# Side-chain replacements in a minibinder against a DNA binding protein

The target is a DNA binding protein.

Target sequence: MNKVELIKAVAEATNNTQKDIKVIMEAVQDVTYGALVEGDEVKLMDGVTLSVVHKDARIARNPRTGESVEVDAKNAVKCKFGKAIKDAVNA

Starting minibinder: DDEYEVVFEAENPYEQEFLAFHPFLILLIALVARKMGKSKSETIKSIKEAGEDMKKEAKKKGYNISDEDVEEVIKAPIEIVKSQ

Predicted structure:
């Protein structure tokens, strides 16, 4: 099954057009991105959660010269998959 | 194991979000395949194909996604399907 087949299956299950389901799925991604940028956690479904891990600015050593360098602060995204999605996939 | 965690980092935040969202999308594909009666083997094949489709979509968007990134994205979906 690919993304197109997924969209078709969801459209049929909900009595909606494939065009409308594609728009909704793209909106889910856009809304999720916006929430992560604000530092919010997003529970996409039972057993699937995206959250932000903040990595602080830090001092690291250049192993070639021994010189201390500054590494900028940045965010990363953590994906967490729990029992509910495992059970659903294997039910 | 009741949990699986993976962290995605990229210099480009759009690439980072793109990578982080795709395990969820691929898990939805897997979930529907299993509900339709597909075998675990058929479902894993679909997961791998979805990973290659992600790489193609990333290229169209101008993202620099490696084969290692693809493997990291599909790893959790594959392990979850295999977990039983």
């Amino acid at each position: 099954m690919n993304k197109v087949e997924l969209i078709k299956a969801v459209a049929e299950a909900t009595n909606n057009t494939q065009k409308d389901i594609k728009v909704i799925m793209e909106a889910v991604q856009d809304v999720t991105y916006g929430a992560l940028v604000e530092g919010d956690e997003v529970k996409l479904m039972d057993g699937v959660t995206l959250s932000v891990v903040h990595k602080d600015a830090r001092i690291a050593r250049n192993p070639r010269t021994g010189e201390s360098v500054e590494v900028d602060a940045k965010n990363a995204v953590k994906c967490k998959f729990g029992k509910a999605i495992k059970d659903a996939v294997n039910a | 194991d009741d949990e699986y965690e993976v962290v995605f980092e990229a210099e480009n935040p759009y690439e980072q979000e793109f990578l982080a969202f795709h395990p969820f999308l691929i898990l939805l594909i897997a979930l529907v395949a299993r509900k339709m009666g597909k075998s675990k083997s058929e479902t894993i094949k679909s997961i791998k194909e979805a990973g290659e489709d992600m790489k193609k979509e990333a290229k169209k968007k101008g993202y620099n996604i490696s084969d290692e990134d693809v493997e990291e994205v599909i790893k959790a979906p594959i392990e979850i399907v295999k977990s039983q």

Every structure and outcome described here comes from a model's prediction, not from an experiment.

## The first helix and the paired strand

In the presence of F21L and E57L, predicted binding appears greatly diminished. In the parent, here the starting design, F21 projects from the first helix against target V28, Q29, T32 and L44, while E57 in the second helix only grazes target K3. The mutant cannot be placed reliably on the target. Leucine may be too small for the F21 site, although the two replacements are not separated.

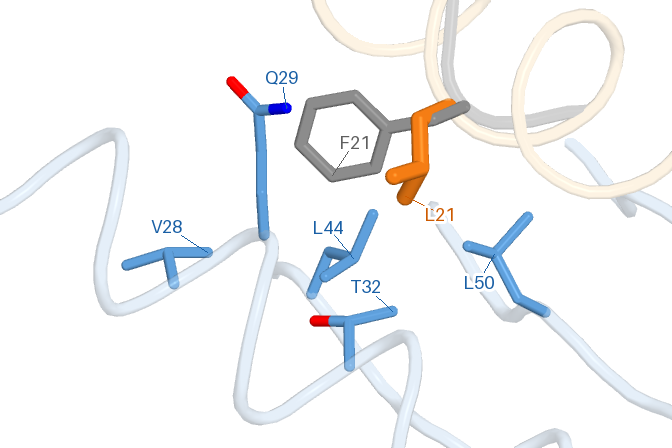
F21L beside target V28, Q29, T32 and L44, with the old side chain gray, the new one orange and target residues blue. Only one of the repeated predictions is pictured each time, with dashes for its possible hydrogen bonds; a bond that most other predictions lack is treated as absent in the text.

For the P13W and E17D mutant, the computed verdict is an equivalent binder, and the parent stays. In the first helix, W13 reaches target V37 where proline only brushed Y33, and D17 adds target L36 to the existing Y33 contact. Extra contact alone evidently does not ensure a gain.

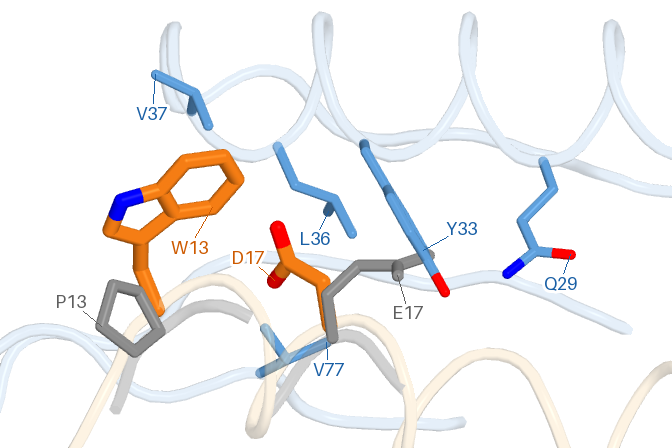
E17D and P13W near target Y33, L36 and V37.

With E5P and A20K, predicted binding weakens sharply, and no dependable complex emerges. Binder E5 lies against target K78 and K80, in a strand that pairs with the target's backbone, and helical A20 rests on target V77. Proline may distort the strand, or lysine may force a long, charged group into a small nonpolar site.

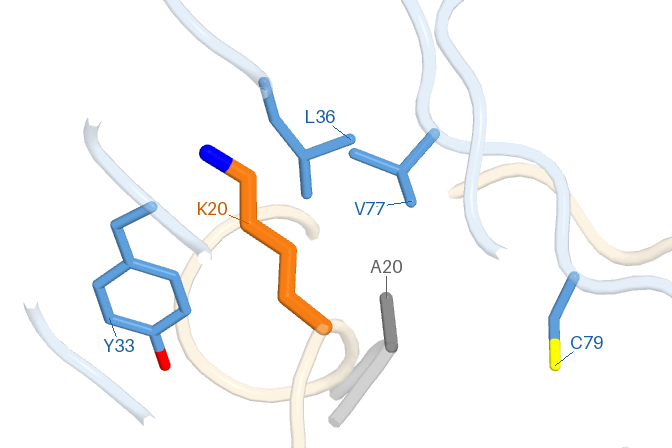
A20K near target L36, V77 and C79.

Introduced together, E17R, F21W and S46A are a predicted improvement, and this mutant becomes the parent. R17 extends beyond target Y33 to L36 and V37, while W21 keeps the phenylalanine's contacts and adds Y33. In the second helix, A46 gives up a hydrogen bond to the backbone of target M1. The long arginine and broader ring plausibly cover the target helix better, but no single replacement can be credited.

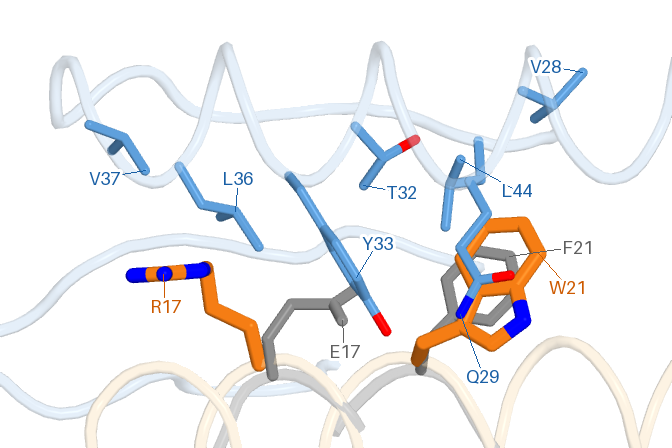
F21W and E17R along target V28, Q29, T32, Y33, L36 and V37.

The predicted consequence of R17S and F24W is greatly weakened binding. S17 retains only target Y33, and W24 meets the same target L44, M45 and V48 as phenylalanine. Since the starting glutamate at binder position 17 also contacted only Y33, crowding by tryptophan may contribute to the loss.

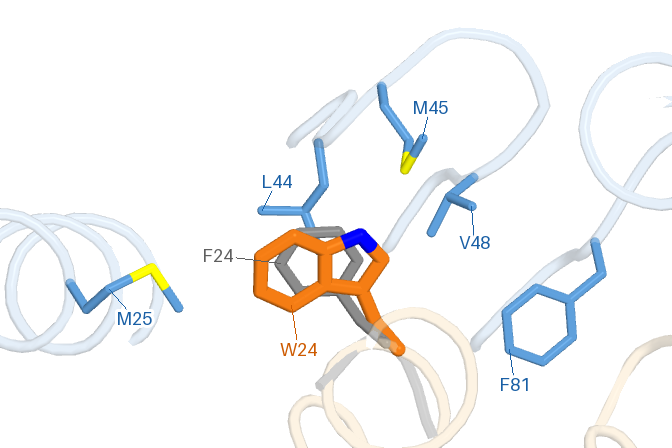
F24W against target L44, M45 and V48.

In the presence of I29V, modelled binding appears unaffected, and the parent is retained. The shorter side chain in the first helix loses target N2 but keeps M1 and L6, suggesting that these nonpolar partners matter more.

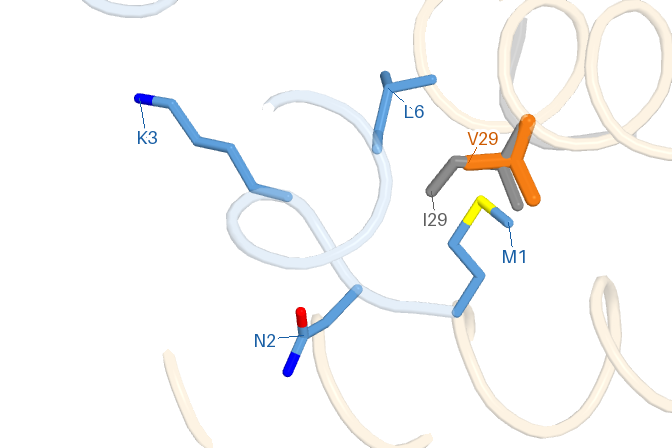
I29V beside target M1, N2 and L6.

## The chain termini and the helical core

The E3H and P23S mutant is computed to be an improved binder and becomes the parent. In the N-terminal loop, H3 stays against target K80 without the former salt bridge, and in the first helix S23 largely withdraws from target F81. Meanwhile, binder E5 gains a salt bridge to target K78, and binder A20 reaches target L50. Removing proline may let the helix settle differently, though its effect is not isolated.

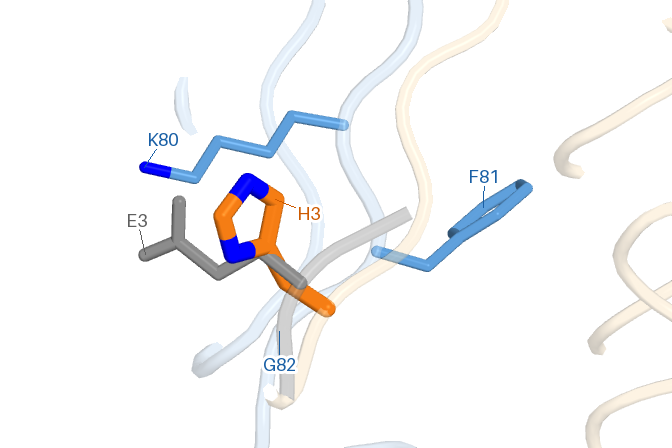
E3H near target K80, F81 and G82.

With E79A, predicted binding improves, and the replacement is carried forward. Neither side chain at this third-helix position contacts the target consistently, although binder F8 regains its contact with target C79. Alanine favors helices and may steady the fold, but the contacts offer no direct explanation.

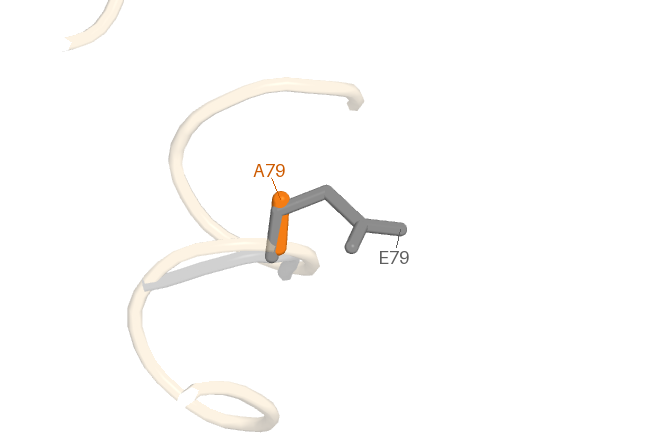
E79A, with no target residue near enough to be drawn.

Introduced into this parent, W21H and H22A are a severe predicted setback, leaving the complex without a reliable arrangement. Binder W21 covers target V28, Q29, T32, Y33 and L44, whereas H22 only skims Q29. Together with the F21L mutant, this suggests that position 21 needs a large, hydrophobic ring, though both mutants carry a second replacement.

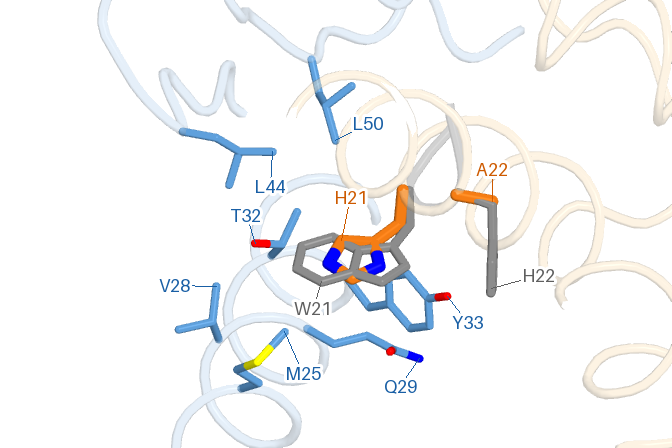
W21H and H22A facing target V28, Q29, T32, Y33 and L44.

The expected consequence of S83L is weakened binding. Near the binder's C-terminus, serine forms a hydrogen bond with target N90, while leucine instead leans on target K86. The nonpolar contact seems a poor substitute for that bond.

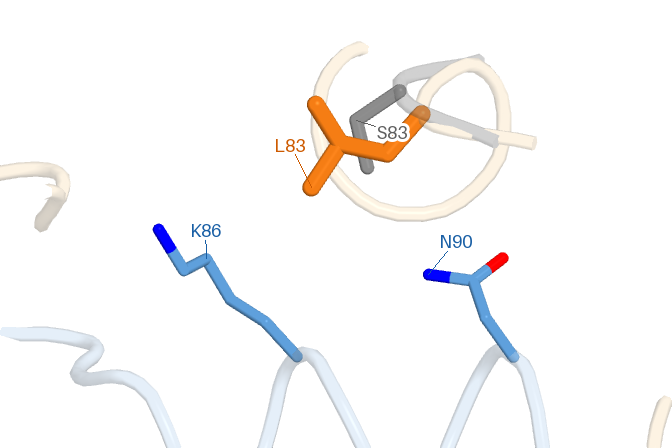
S83L near target K86 and N90.

In the presence of H3W, predicted binding appears diminished. Tryptophan keeps target K80 and adds G82, but binder L28 loses target L6 elsewhere. The larger ring may shift the binder, although the local contacts do not explain the decline.

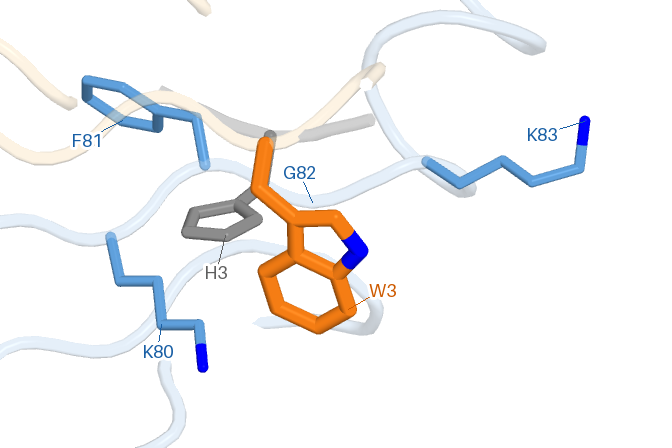
H3W near target K80, F81, G82 and K83.

## The strand, adjoining loops and helix flanks

For the H3W, E5Y and V6W mutant, the computed verdict is a strongly impaired binder. W3 now only grazes target F81 and G82, and Y5 loses the salt bridge to target K78, while W6 preserves the backbone hydrogen bond to target C79. The loss exceeds that of H3W alone, implicating the missing charge, the added bulk on the strand, or both.

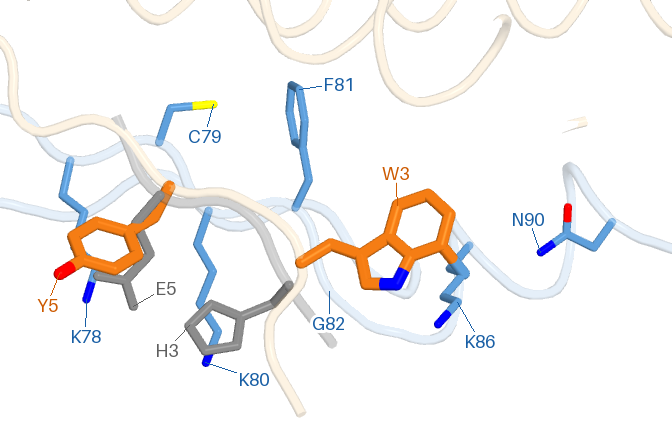
H3W and E5Y along target K78, C79, K80, F81 and G82.

With Q16R and L25K, both in the first helix, predicted binding weakens. R16 preserves the hydrogen bond to the backbone of target N75 and broadens its contact from V77 to N75 and A76. K25, however, places a positive charge beside target K3, against which leucine had rested. Repulsion is a likely, though unisolated, cause.

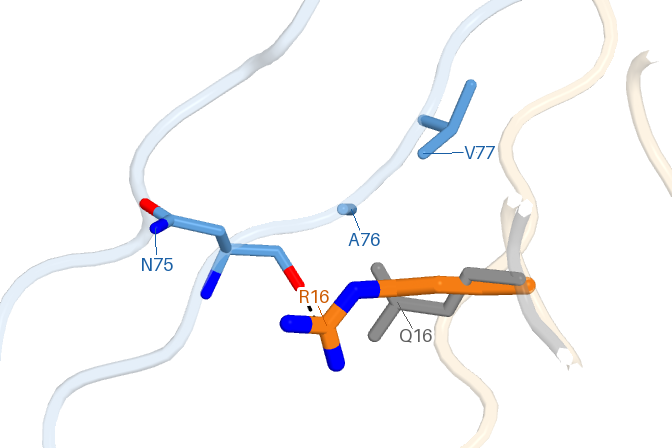
Q16R beside target N75, A76 and V77.

Introduced alone into the first helix, V32I is a predicted setback. Both side chains meet target M1 and L6, while binder F8 loses target C79 some distance away. The site may have no room for an extra carbon, but the contacts do not settle this.

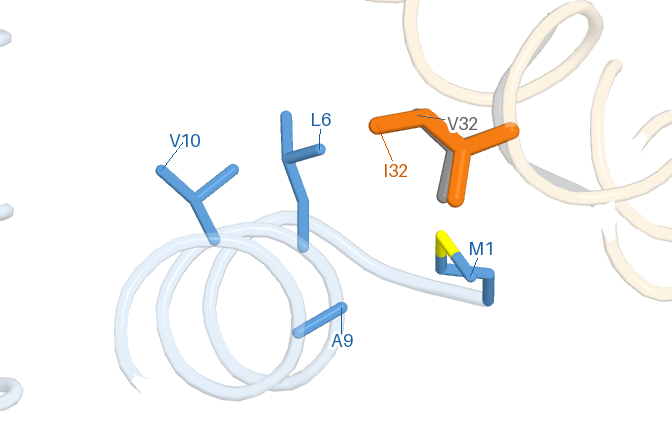
V32I near target M1, L6 and A9.

The modelled consequence of E9K and L25F is much weaker binding. In the loop after the binder's strand, K9 loses the salt bridge to target K55 and finds no stable partner. F25 spreads from target K3 to L6 and M25. Charge reversal beside a lysine plausibly outweighs this added contact, although the ring may itself fit poorly.

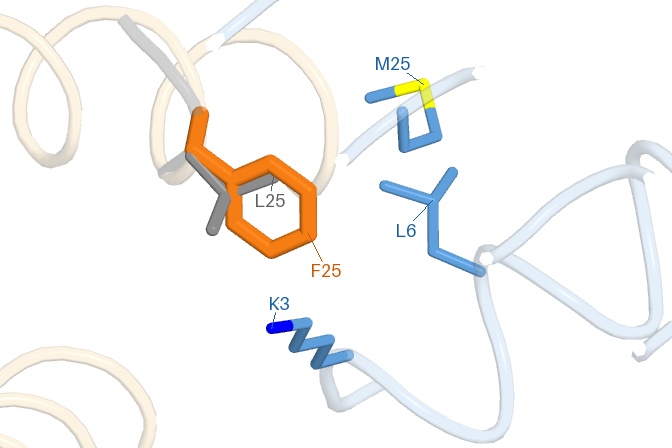
L25F against target K3, L6 and M25.

In the presence of D2N and A10Q, predicted binding appears enhanced, and the mutant becomes the parent. Both positions lie in binder loops. N2 exchanges a salt bridge with target K86 for glancing contacts, and position 10 has no consistent target partner before or after. The contacts leave the gain unexplained.

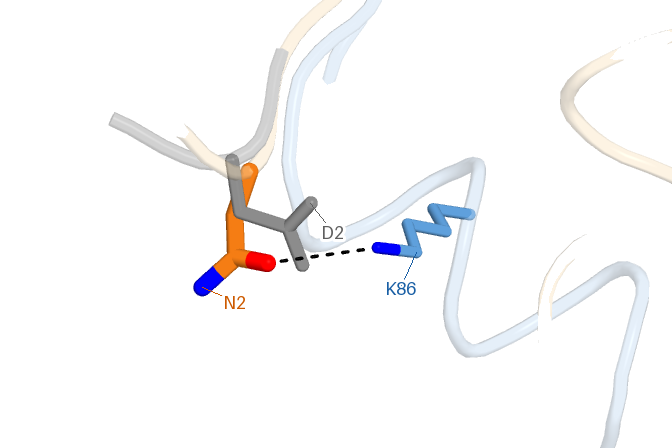
D2N beside target K86.

The R34K and A46D mutant is computed to be an equivalent binder and is not adopted. K34, in the first helix, meets target V89 as arginine did. D46 restores the hydrogen bond to the backbone of target M1, while binder V6 and F8 lose side-chain contact with target C79. Given the earlier S46A mutant, that bond appears dispensable.

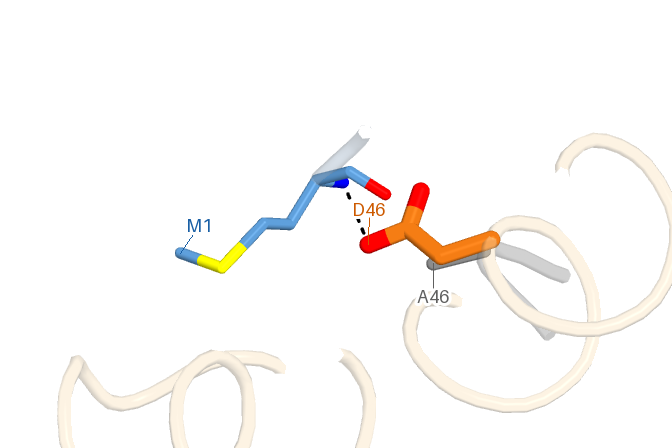
A46D beside target M1.

## What the target asks of a binder

The best design carries D2N, E3H, A10Q, E17R, F21W, P23S, S46A and E79A. Its interface is modelled with confidence, and its predicted binding is far better than that of the starting design.

Final sequence: DNHYEVVFEQENPYEQRFLAWHSFLILLIALVARKMGKSKSETIKAIKEAGEDMKKEAKKKGYNISDEDVEEVIKAPIAIVKSQ

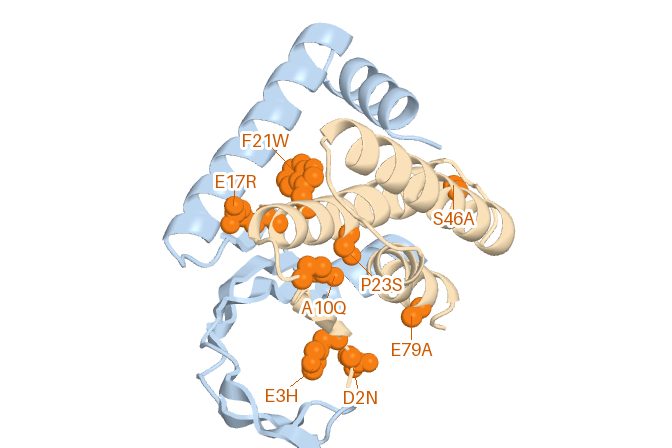
The whole final complex, with the target pale blue, the binder pale orange and side chains that differ from the start as orange spheres.

The predictions favor a binder strand whose Y4, V6 and F8 pair through the backbone with target F81, C79 and V77. Acidic side chains at binder positions 5 and 9 complement target K78 and K55, whereas those at positions 2 and 3 appear expendable.

Along the first helix, they favor a large hydrophobic ring at position 21 against target V28, Q29 and Y33, with arginine at 17 reaching target L36 and V37. The favored design keeps alanine at 20, phenylalanine at 24 against target L44, M45 and V48, and aliphatic residues at 25, 29 and 32 against the target's N-terminal region. At the other end, binder I80 lies against target F81, K86 and V89, and a small polar residue at 83 bonds to target N90.

The predictions disfavor tryptophan at binder position 3, isoleucine at 32 and leucine at 83. Less certainly, because these replacements come in combinations, they argue against proline or added bulk in the strand, larger residues at 20 and 24, smaller ones at 21, and positive charge facing target K3 or K55.